# Editing a nanobody against an ABM domain-containing protein

The target, an ABM domain-containing protein: MIRFRVGEAVQREFGPRLAAAVEVLSRQKGFVAARTGRNVDDPELLALTMEWENVGSYRRALSPFEVKMAAVPLLSEAIDEPTAYESFEAAHLP

The starting nanobody, numbered sequentially along its chain: EVQLVESGGGLVQPGGSLRLSCAASGRTSGIIWDGWFRQAPGKGRELVASILVSDGRTYYPDSVEGRFTISRDNAKRMVYLQMNSLRAEDTAVYYCAALVRRRYGLYKKYWGQGTQVTVSS

All structures and binding outcomes here are computed predictions, not measurements.

## Design 1: Gly105Glu and Tyr107Ala

What happens when the binder's CDR3 loop gains an acid and loses an aromatic ring?

Prediction: This design scores far below the starting nanobody, which remains the incumbent, or best design so far. Originally, Gly105 and Tyr107 form backbone hydrogen bonds with the target strand at Thr36 and Ala34, and Tyr107 rests against target Val22 and Ala34. The edited binder cannot be placed reliably. Lost ring packing and crowding at 105 are both plausible causes.

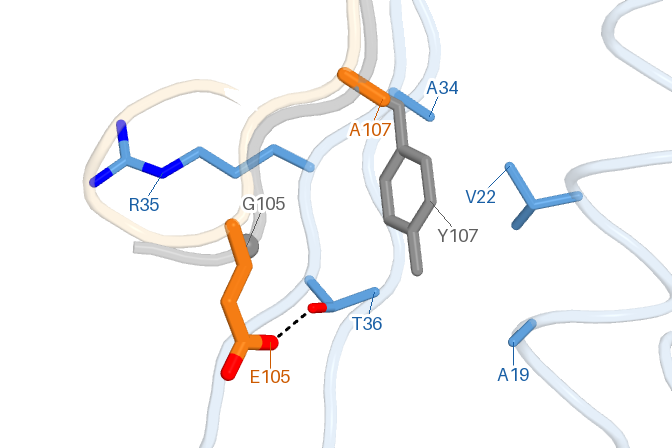
Tyr107Ala and Gly105Glu, with old side chains gray, new ones orange, and target Ala19, Val22, Ala34, Arg35 and Thr36 blue. In every panel, a dashed line is a polar contact in that particular model; the description keeps to bonds found in a majority of the models.

## Design 2: Tyr104Gly

How does the binder fare without this CDR3 side chain?

Prediction: Predicted affinity rises, and Tyr104Gly is carried forward. Tyrosine and glycine both hydrogen-bond to target Arg35 through their backbone, so the contacts do not explain the gain. Glycine may let the loop bend with less strain.

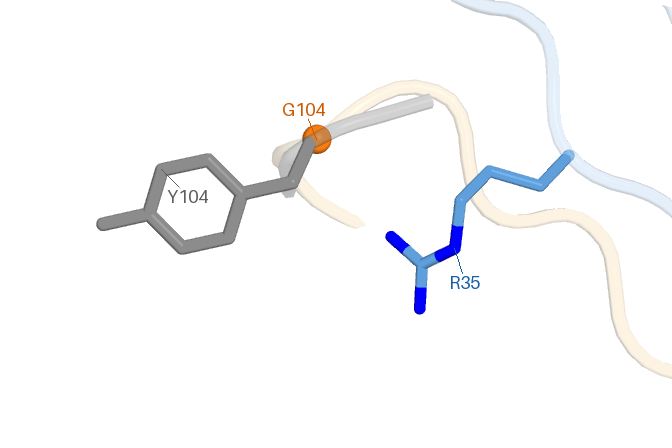
Tyr104Gly beside target Arg35.

## Design 3: Gly105Ser and Lys108Met

What follows from adding a small polar side chain to CDR3 while removing a positive charge?

Prediction: The design scores below the incumbent. Ser105 keeps the backbone bond to target Thr36, but binder Gly104 loses its bond to target Arg35. Where Lys108 lies against target Ala33, methionine only grazes Val32 and Ala33. Either edit could contribute.

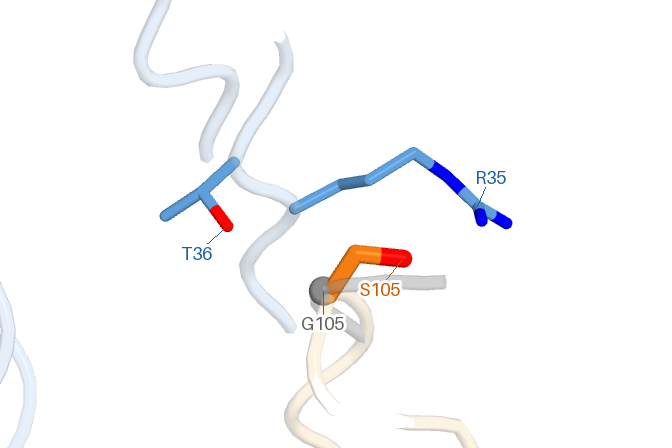
Gly105Ser with target Arg35 and Thr36.

## Design 4: Gly105Leu and Leu106Tyr

How does extra bulk at adjacent CDR3 positions affect the model?

Prediction: Predicted affinity falls sharply. Tyr106 retains leucine's packing against target Arg35 and also reaches Ala33. Leu105 still pairs with the backbone of target Thr36, but the bond from binder Gly104 to Arg35 disappears. The broader packing apparently cannot offset a poorer fit of the loop.

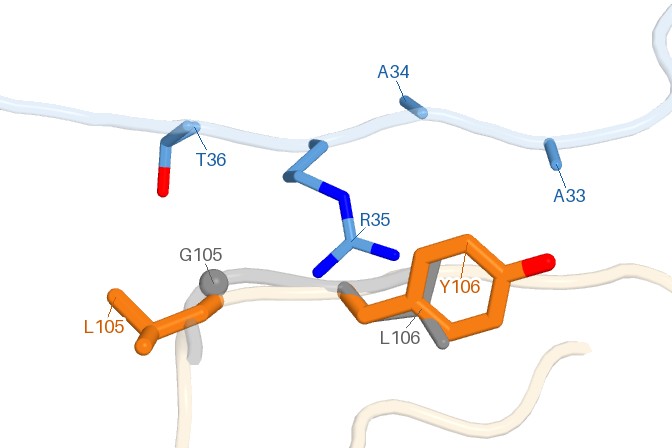
Gly105Leu and Leu106Tyr alongside target Ala33, Ala34, Arg35 and Thr36.

## Design 5: Ser50Gly and Gly105Ala

What if CDR2 gains a glycine and CDR3 gives one up?

Prediction: This is a much poorer predicted binder. In the incumbent, Ser50 only brushes target Arg27, while Gly105 pairs with the backbone of target Thr36. The edited complex is too uncertain to show what becomes of these contacts or which edit matters more.

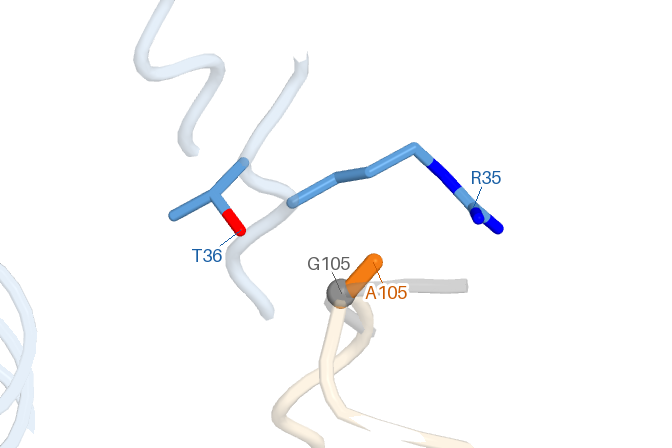
Gly105Ala near target Arg35 and Thr36.

## Design 6: Leu99Glu and Leu106Val

What comes of trading two CDR3 leucines for an acid and a shorter, branched residue?

Prediction: Predicted affinity decreases greatly. The incumbent's Leu99 sits against Ser26 on the target helix, and its Leu106 against Arg35 on the target strand. No dependable binding arrangement emerges after the edits. Glutamate may be costly to shield from water, and valine may lack leucine's reach, but neither is tested alone.

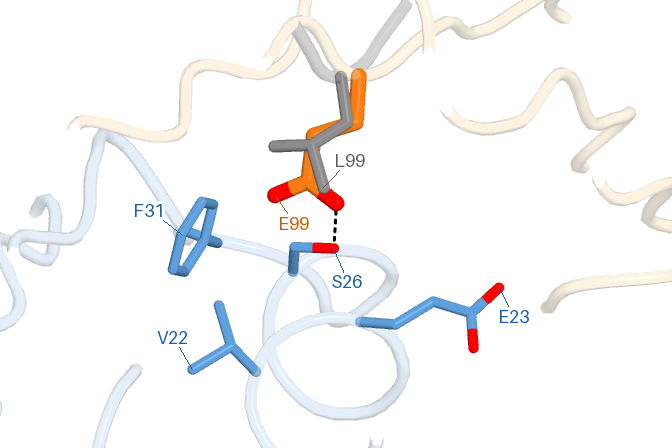
Leu99Glu with target Val22, Glu23, Ser26 and Phe31.

## Design 7: Gly105Tyr and Lys109Asn

How does CDR3 respond to a ring at 105 and a short amide at 109?

Prediction: The modelled interface deteriorates markedly. Lys109 hydrogen-bonds to the target backbone at Ser26 and Gln28. Of these, Asn109 reaches only Ser26, although it keeps the contacts with target Phe31 and Val32. Tyr105 preserves the backbone bond to target Thr36 and leans on Arg35, which loses its bond to binder Gly104.

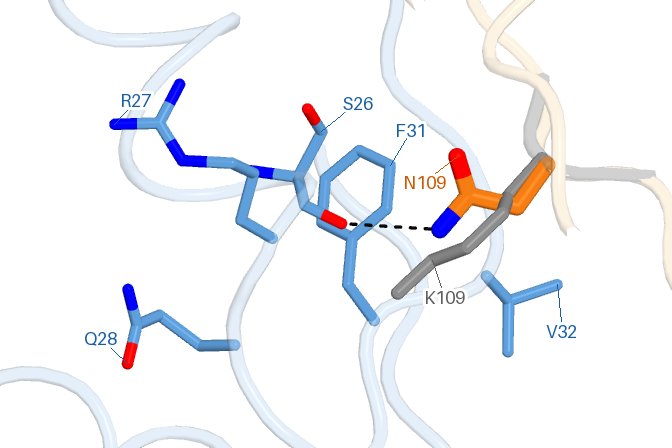
Lys109Asn among target Ser26, Arg27, Gln28, Phe31 and Val32.

## Design 8: Gly105Ala

What does a single added methyl group do here in CDR3?

Prediction: Predicted affinity falls. Ala105 maintains the backbone pairing with target Thr36, yet neighboring Gly104 no longer bonds to target Arg35. With the edit isolated, the result suggests that this stretch of the binder takes a shape best suited to glycine.

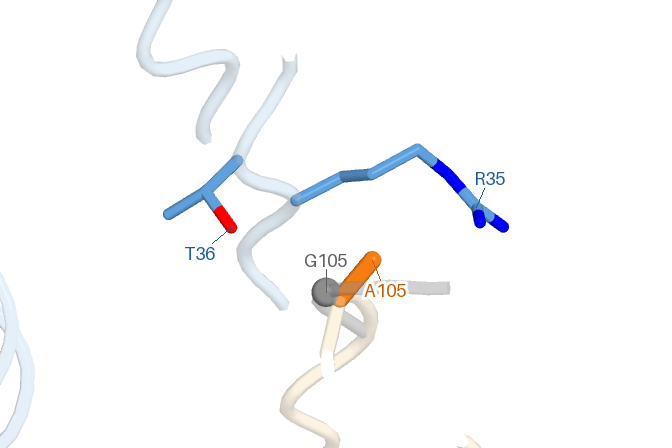
Gly105Ala beside target Arg35 and Thr36.

## Design 9: Lys109Asn

How does this CDR3 edit perform on its own?

Prediction: It scores far below the incumbent. Asn109 still touches target Phe31 and pairs with the backbone of Val32, but lysine's hydrogen bonds to target Ser26 and Gln28 are gone. Carbonyl oxygens at the end of a helix are good partners for a positive group, and asparagine probably lacks the length and charge to use them well.

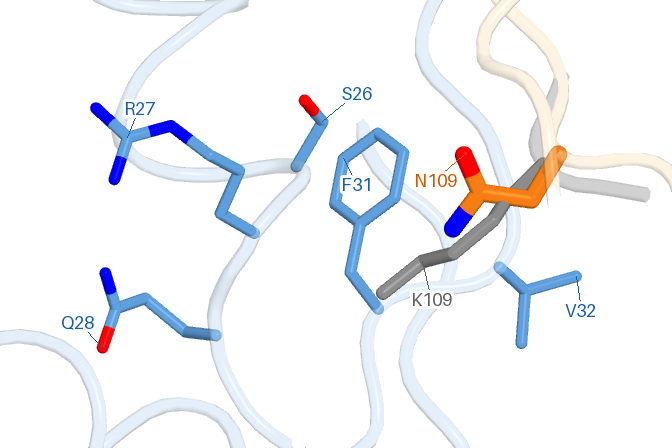
Lys109Asn with target Ser26, Arg27, Gln28, Phe31 and Val32.

## Design 10: Gly104Glu

What is the effect of a negative charge at this CDR3 position?

Prediction: Predicted affinity decreases steeply. An acid might seem a natural partner for target Arg35, but Glu104 forms no salt bridge and merely keeps glycine's backbone bond to it. The contacts leave the drop unexplained, though lost backbone freedom would also fit glycine's advantage over tyrosine.

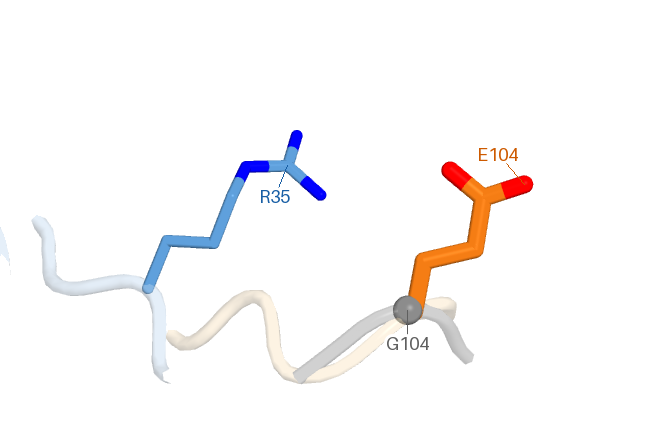
Gly104Glu next to target Arg35.

## Design 11: Gly104Tyr and Gly105Ala

What happens when CDR3's original tyrosine returns with an alanine beside it?

Prediction: The result is a far poorer predicted binder. The backbone bonds from 104 to target Arg35 and from 105 to target Thr36 survive, so broken bonds cannot account for it. Each residue is separately less favorable than glycine, and their costs may combine as loop strain.

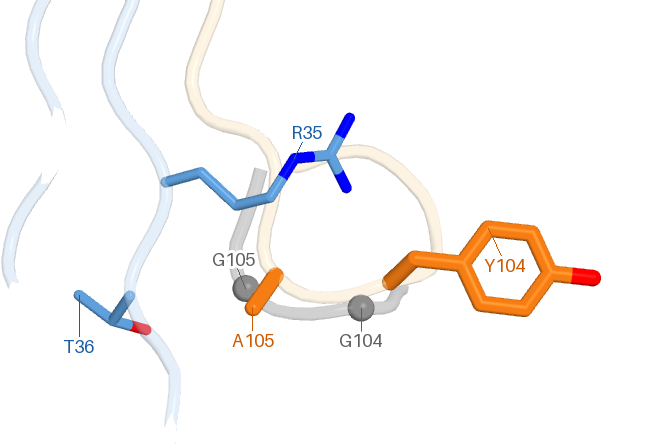
Gly105Ala and Gly104Tyr with target Arg35 and Thr36.

## Design 12: Leu99Tyr and Leu106Trp

How do large aromatics compare with these CDR3 leucines?

Prediction: The design scores well below the incumbent, by a large margin. The leucines nestle against target Ser26 and Arg35, whereas the aromatic version has no trustworthy placement on the target. One or both rings may be too large for the available space.

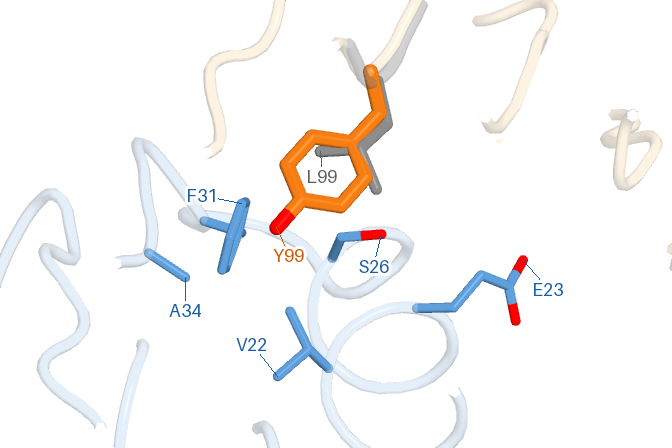
Leu99Tyr among target Val22, Glu23, Ser26, Phe31 and Ala34.

## Design 13: Leu99Pro

What does proline do near the start of CDR3?

Prediction: Predicted affinity falls a long way. Leu99 lies against target Ser26, but with proline the model cannot settle on a reliable complex. Proline restricts the backbone and removes its amide hydrogen, so it may distort the loop as well as sacrifice leucine's packing.

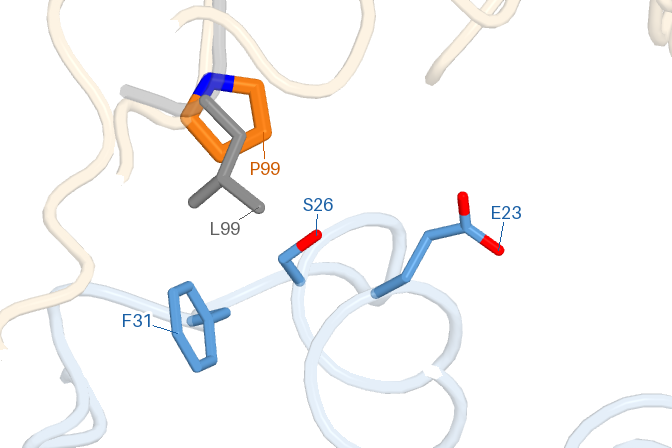
Leu99Pro near target Glu23, Ser26 and Phe31.

## Design 14: Ile32Phe

How does a larger hydrophobic residue in CDR1 change things?

Prediction: The modelled interface deteriorates substantially. Phe32 presses against target Glu23, which isoleucine only skims. Binder Leu99 gains contact with target Arg27 and Phe31, and binder Arg45 gains a backbone bond to target Lys29. However, binder Trp33 loses its packing against Glu23 and Ser26 and its hydrogen bond to Ser26. Disturbing the tryptophan seems to cost more than the new contacts return.

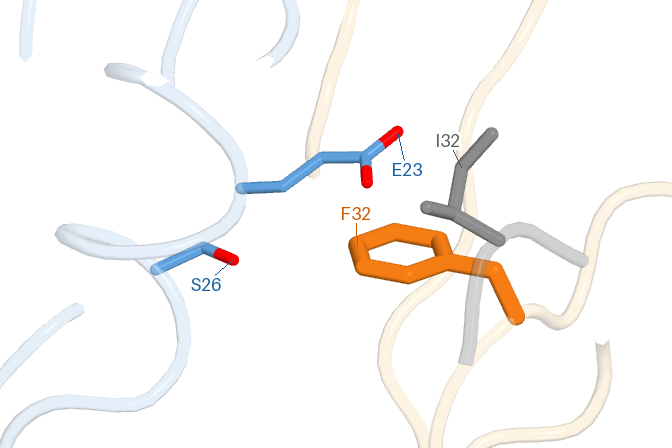
Ile32Phe beside target Glu23 and Ser26.

## Design 15: Tyr59Thr and Val100Leu

What results from a smaller side chain in CDR2 and a longer one in CDR3?

Prediction: Predicted affinity increases, and both edits join Tyr104Gly in the incumbent. Tyr59 rests against target Glu66, whereas Thr59 makes only glancing contact with Glu66 and Arg27. Neither residue at 100 touches the target consistently, and the binder's framework Leu47 loses contact with target Arg27. These changes offer no clear reason for the gain, and neither edit can be credited alone.

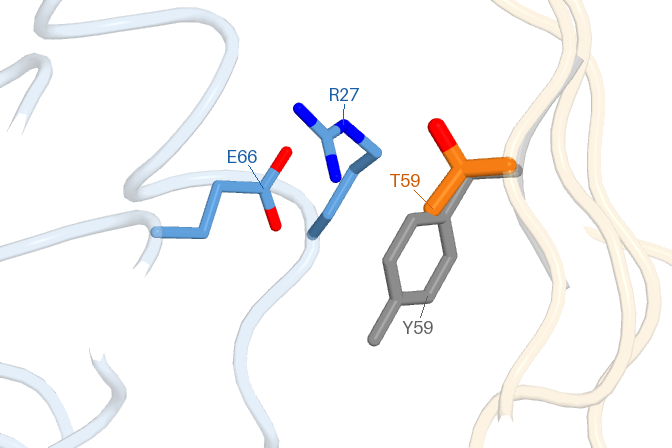
Tyr59Thr with target Arg27 and Glu66.

## Design 16: Trp33Ser and Lys109Met

What if CDR1's tryptophan shrinks while a CDR3 lysine becomes nonpolar?

Prediction: This design scores far below the new incumbent. Trp33 spans target Glu23, Ser26 and Arg27 and hydrogen-bonds to Ser26, while serine touches and bonds to Glu23 alone. Met109 keeps the backbone pairing with target Val32 and rests on Ser26, but loses the Phe31 packing and the bonds to Ser26 and Gln28, which its side chain cannot donate. A new contact between binder Leu99 and target Glu23 evidently does not compensate.

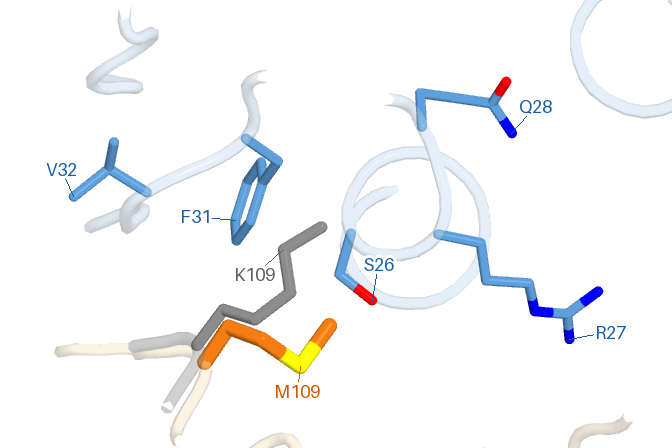
Lys109Met among target Ser26, Arg27, Gln28, Phe31 and Val32.

## Design 17: Lys108Arg and Lys109Arg

Does the kind of positive side chain matter at these CDR3 positions?

Prediction: The modelled interface improves, and both arginines enter the incumbent. Arg108 lies against target Ala33 just as lysine does. Arg109 retains the contacts with target Ser26, Gln28, Phe31 and Val32 and adds a hydrogen bond to the Phe31 backbone. Its broad guanidinium group can serve several carbonyls at once, a plausible source of the gain, although the two edits are not separated.

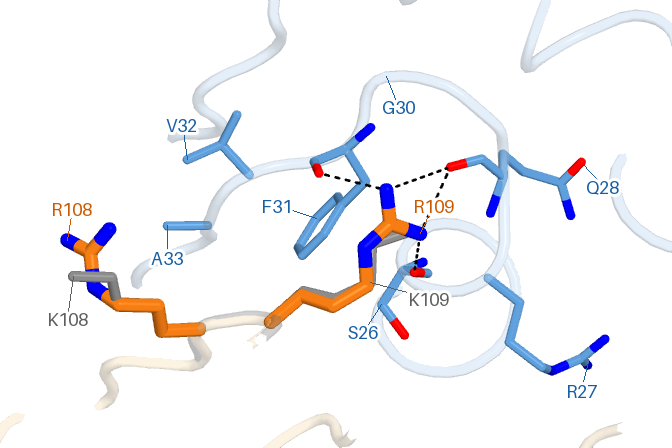
Lys109Arg and Lys108Arg with target Ser26, Arg27, Gln28, Gly30, Phe31, Val32 and Ala33.

## Design 18: Gly104Asn and Gly105Leu

How do an amide and a branched hydrocarbon serve in place of CDR3's glycine pair?

Prediction: Predicted affinity decreases sharply. Asn104 keeps the backbone bond to target Arg35, but Leu105 loses the pairing with target Thr36 and sits only loosely by Ala34, Arg35 and Thr36. The added side chains may keep this end of the loop from lying along the strand.

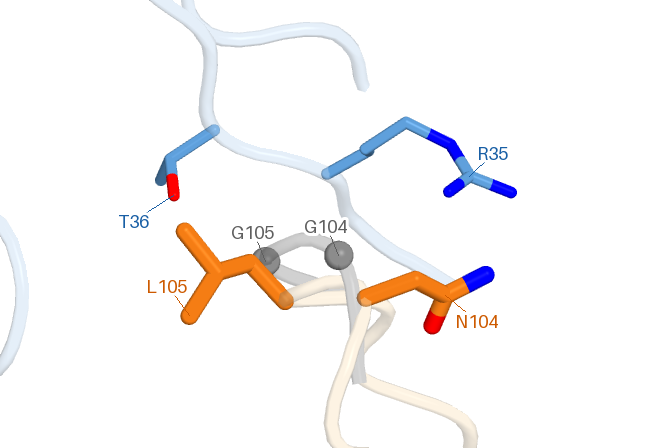
Gly105Leu and Gly104Asn beside target Arg35 and Thr36.

## Design 19: Trp33Tyr and Gly104Leu

What follows from a different aromatic in CDR1 together with a leucine in CDR3?

Prediction: The pair makes a much poorer predicted binder. Tyr33 still covers target Ser26 and Arg27, with its hydrogen bond now going to the Ser26 backbone. Leu104 loses glycine's bond to target Arg35 and has no lasting target contact. Binder Arg103 also comes close to Arg35, where the like charges may repel. The tyrosine's own effect remains unresolved.

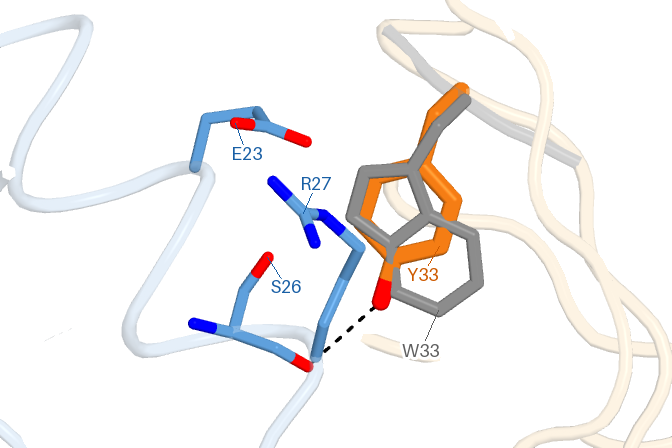
Trp33Tyr with target Glu23, Ser26 and Arg27.

## The overall best design

Design 17, carrying Tyr59Thr, Val100Leu, Tyr104Gly, Lys108Arg and Lys109Arg, is the best of the series. It is a far better predicted binder than the starting nanobody, and its interface is modelled with confidence.

Its sequence: EVQLVESGGGLVQPGGSLRLSCAASGRTSGIIWDGWFRQAPGKGRELVASILVSDGRTTYPDSVEGRFTISRDNAKRMVYLQMNSLRAEDTAVYYCAALLRRRGGLYRRYWGQGTQVTVSS

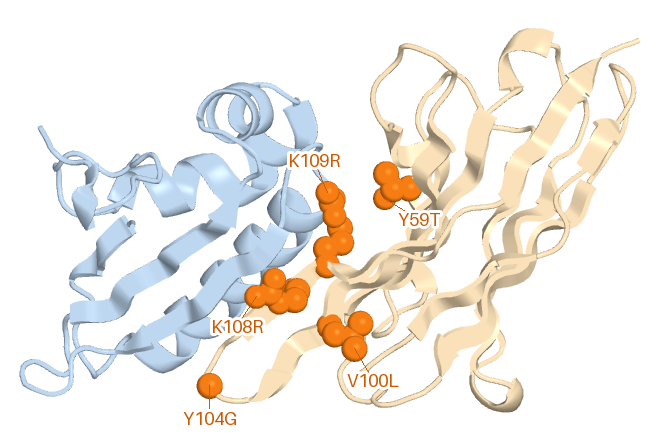
The whole final complex, with the target pale blue, the binder pale orange and side chains that differ from the start as orange spheres.

## What this target wants from a binder

The predictions favor a CDR3 that runs along the target strand, with binder positions 105, 107 and 109 pairing backbone to backbone with target Thr36, Ala34 and Val32. Glycine is preferred at both 104 and 105, probably for the shapes it permits. Position 109 appears to need a long, positive hydrogen-bond donor for the target backbone at Ser26, Gln28 and Phe31, and arginines at 108 and 109 together score above lysines.

Around that pairing, the favored binder keeps Trp33, Leu52 and Leu99 against the target helix, Tyr107 across target Val22 and Ala34, and Leu106 against target Arg35. This suggests aromatics at 33 and 107 and medium-sized hydrophobic residues at 99 and 106, though most of that evidence comes from paired edits and Leu52 is never varied. Thr59 and Leu100 are favored as a pair, for reasons the contacts do not reveal.

The predictions argue against side chains at binder positions 104 and 105, proline at 99, asparagine at 109 and phenylalanine at 32. Added bulk can create contacts and still lower predicted affinity, so the models favor preserving the fit of Trp33 and the CDR3 backbone over simply touching more of the target.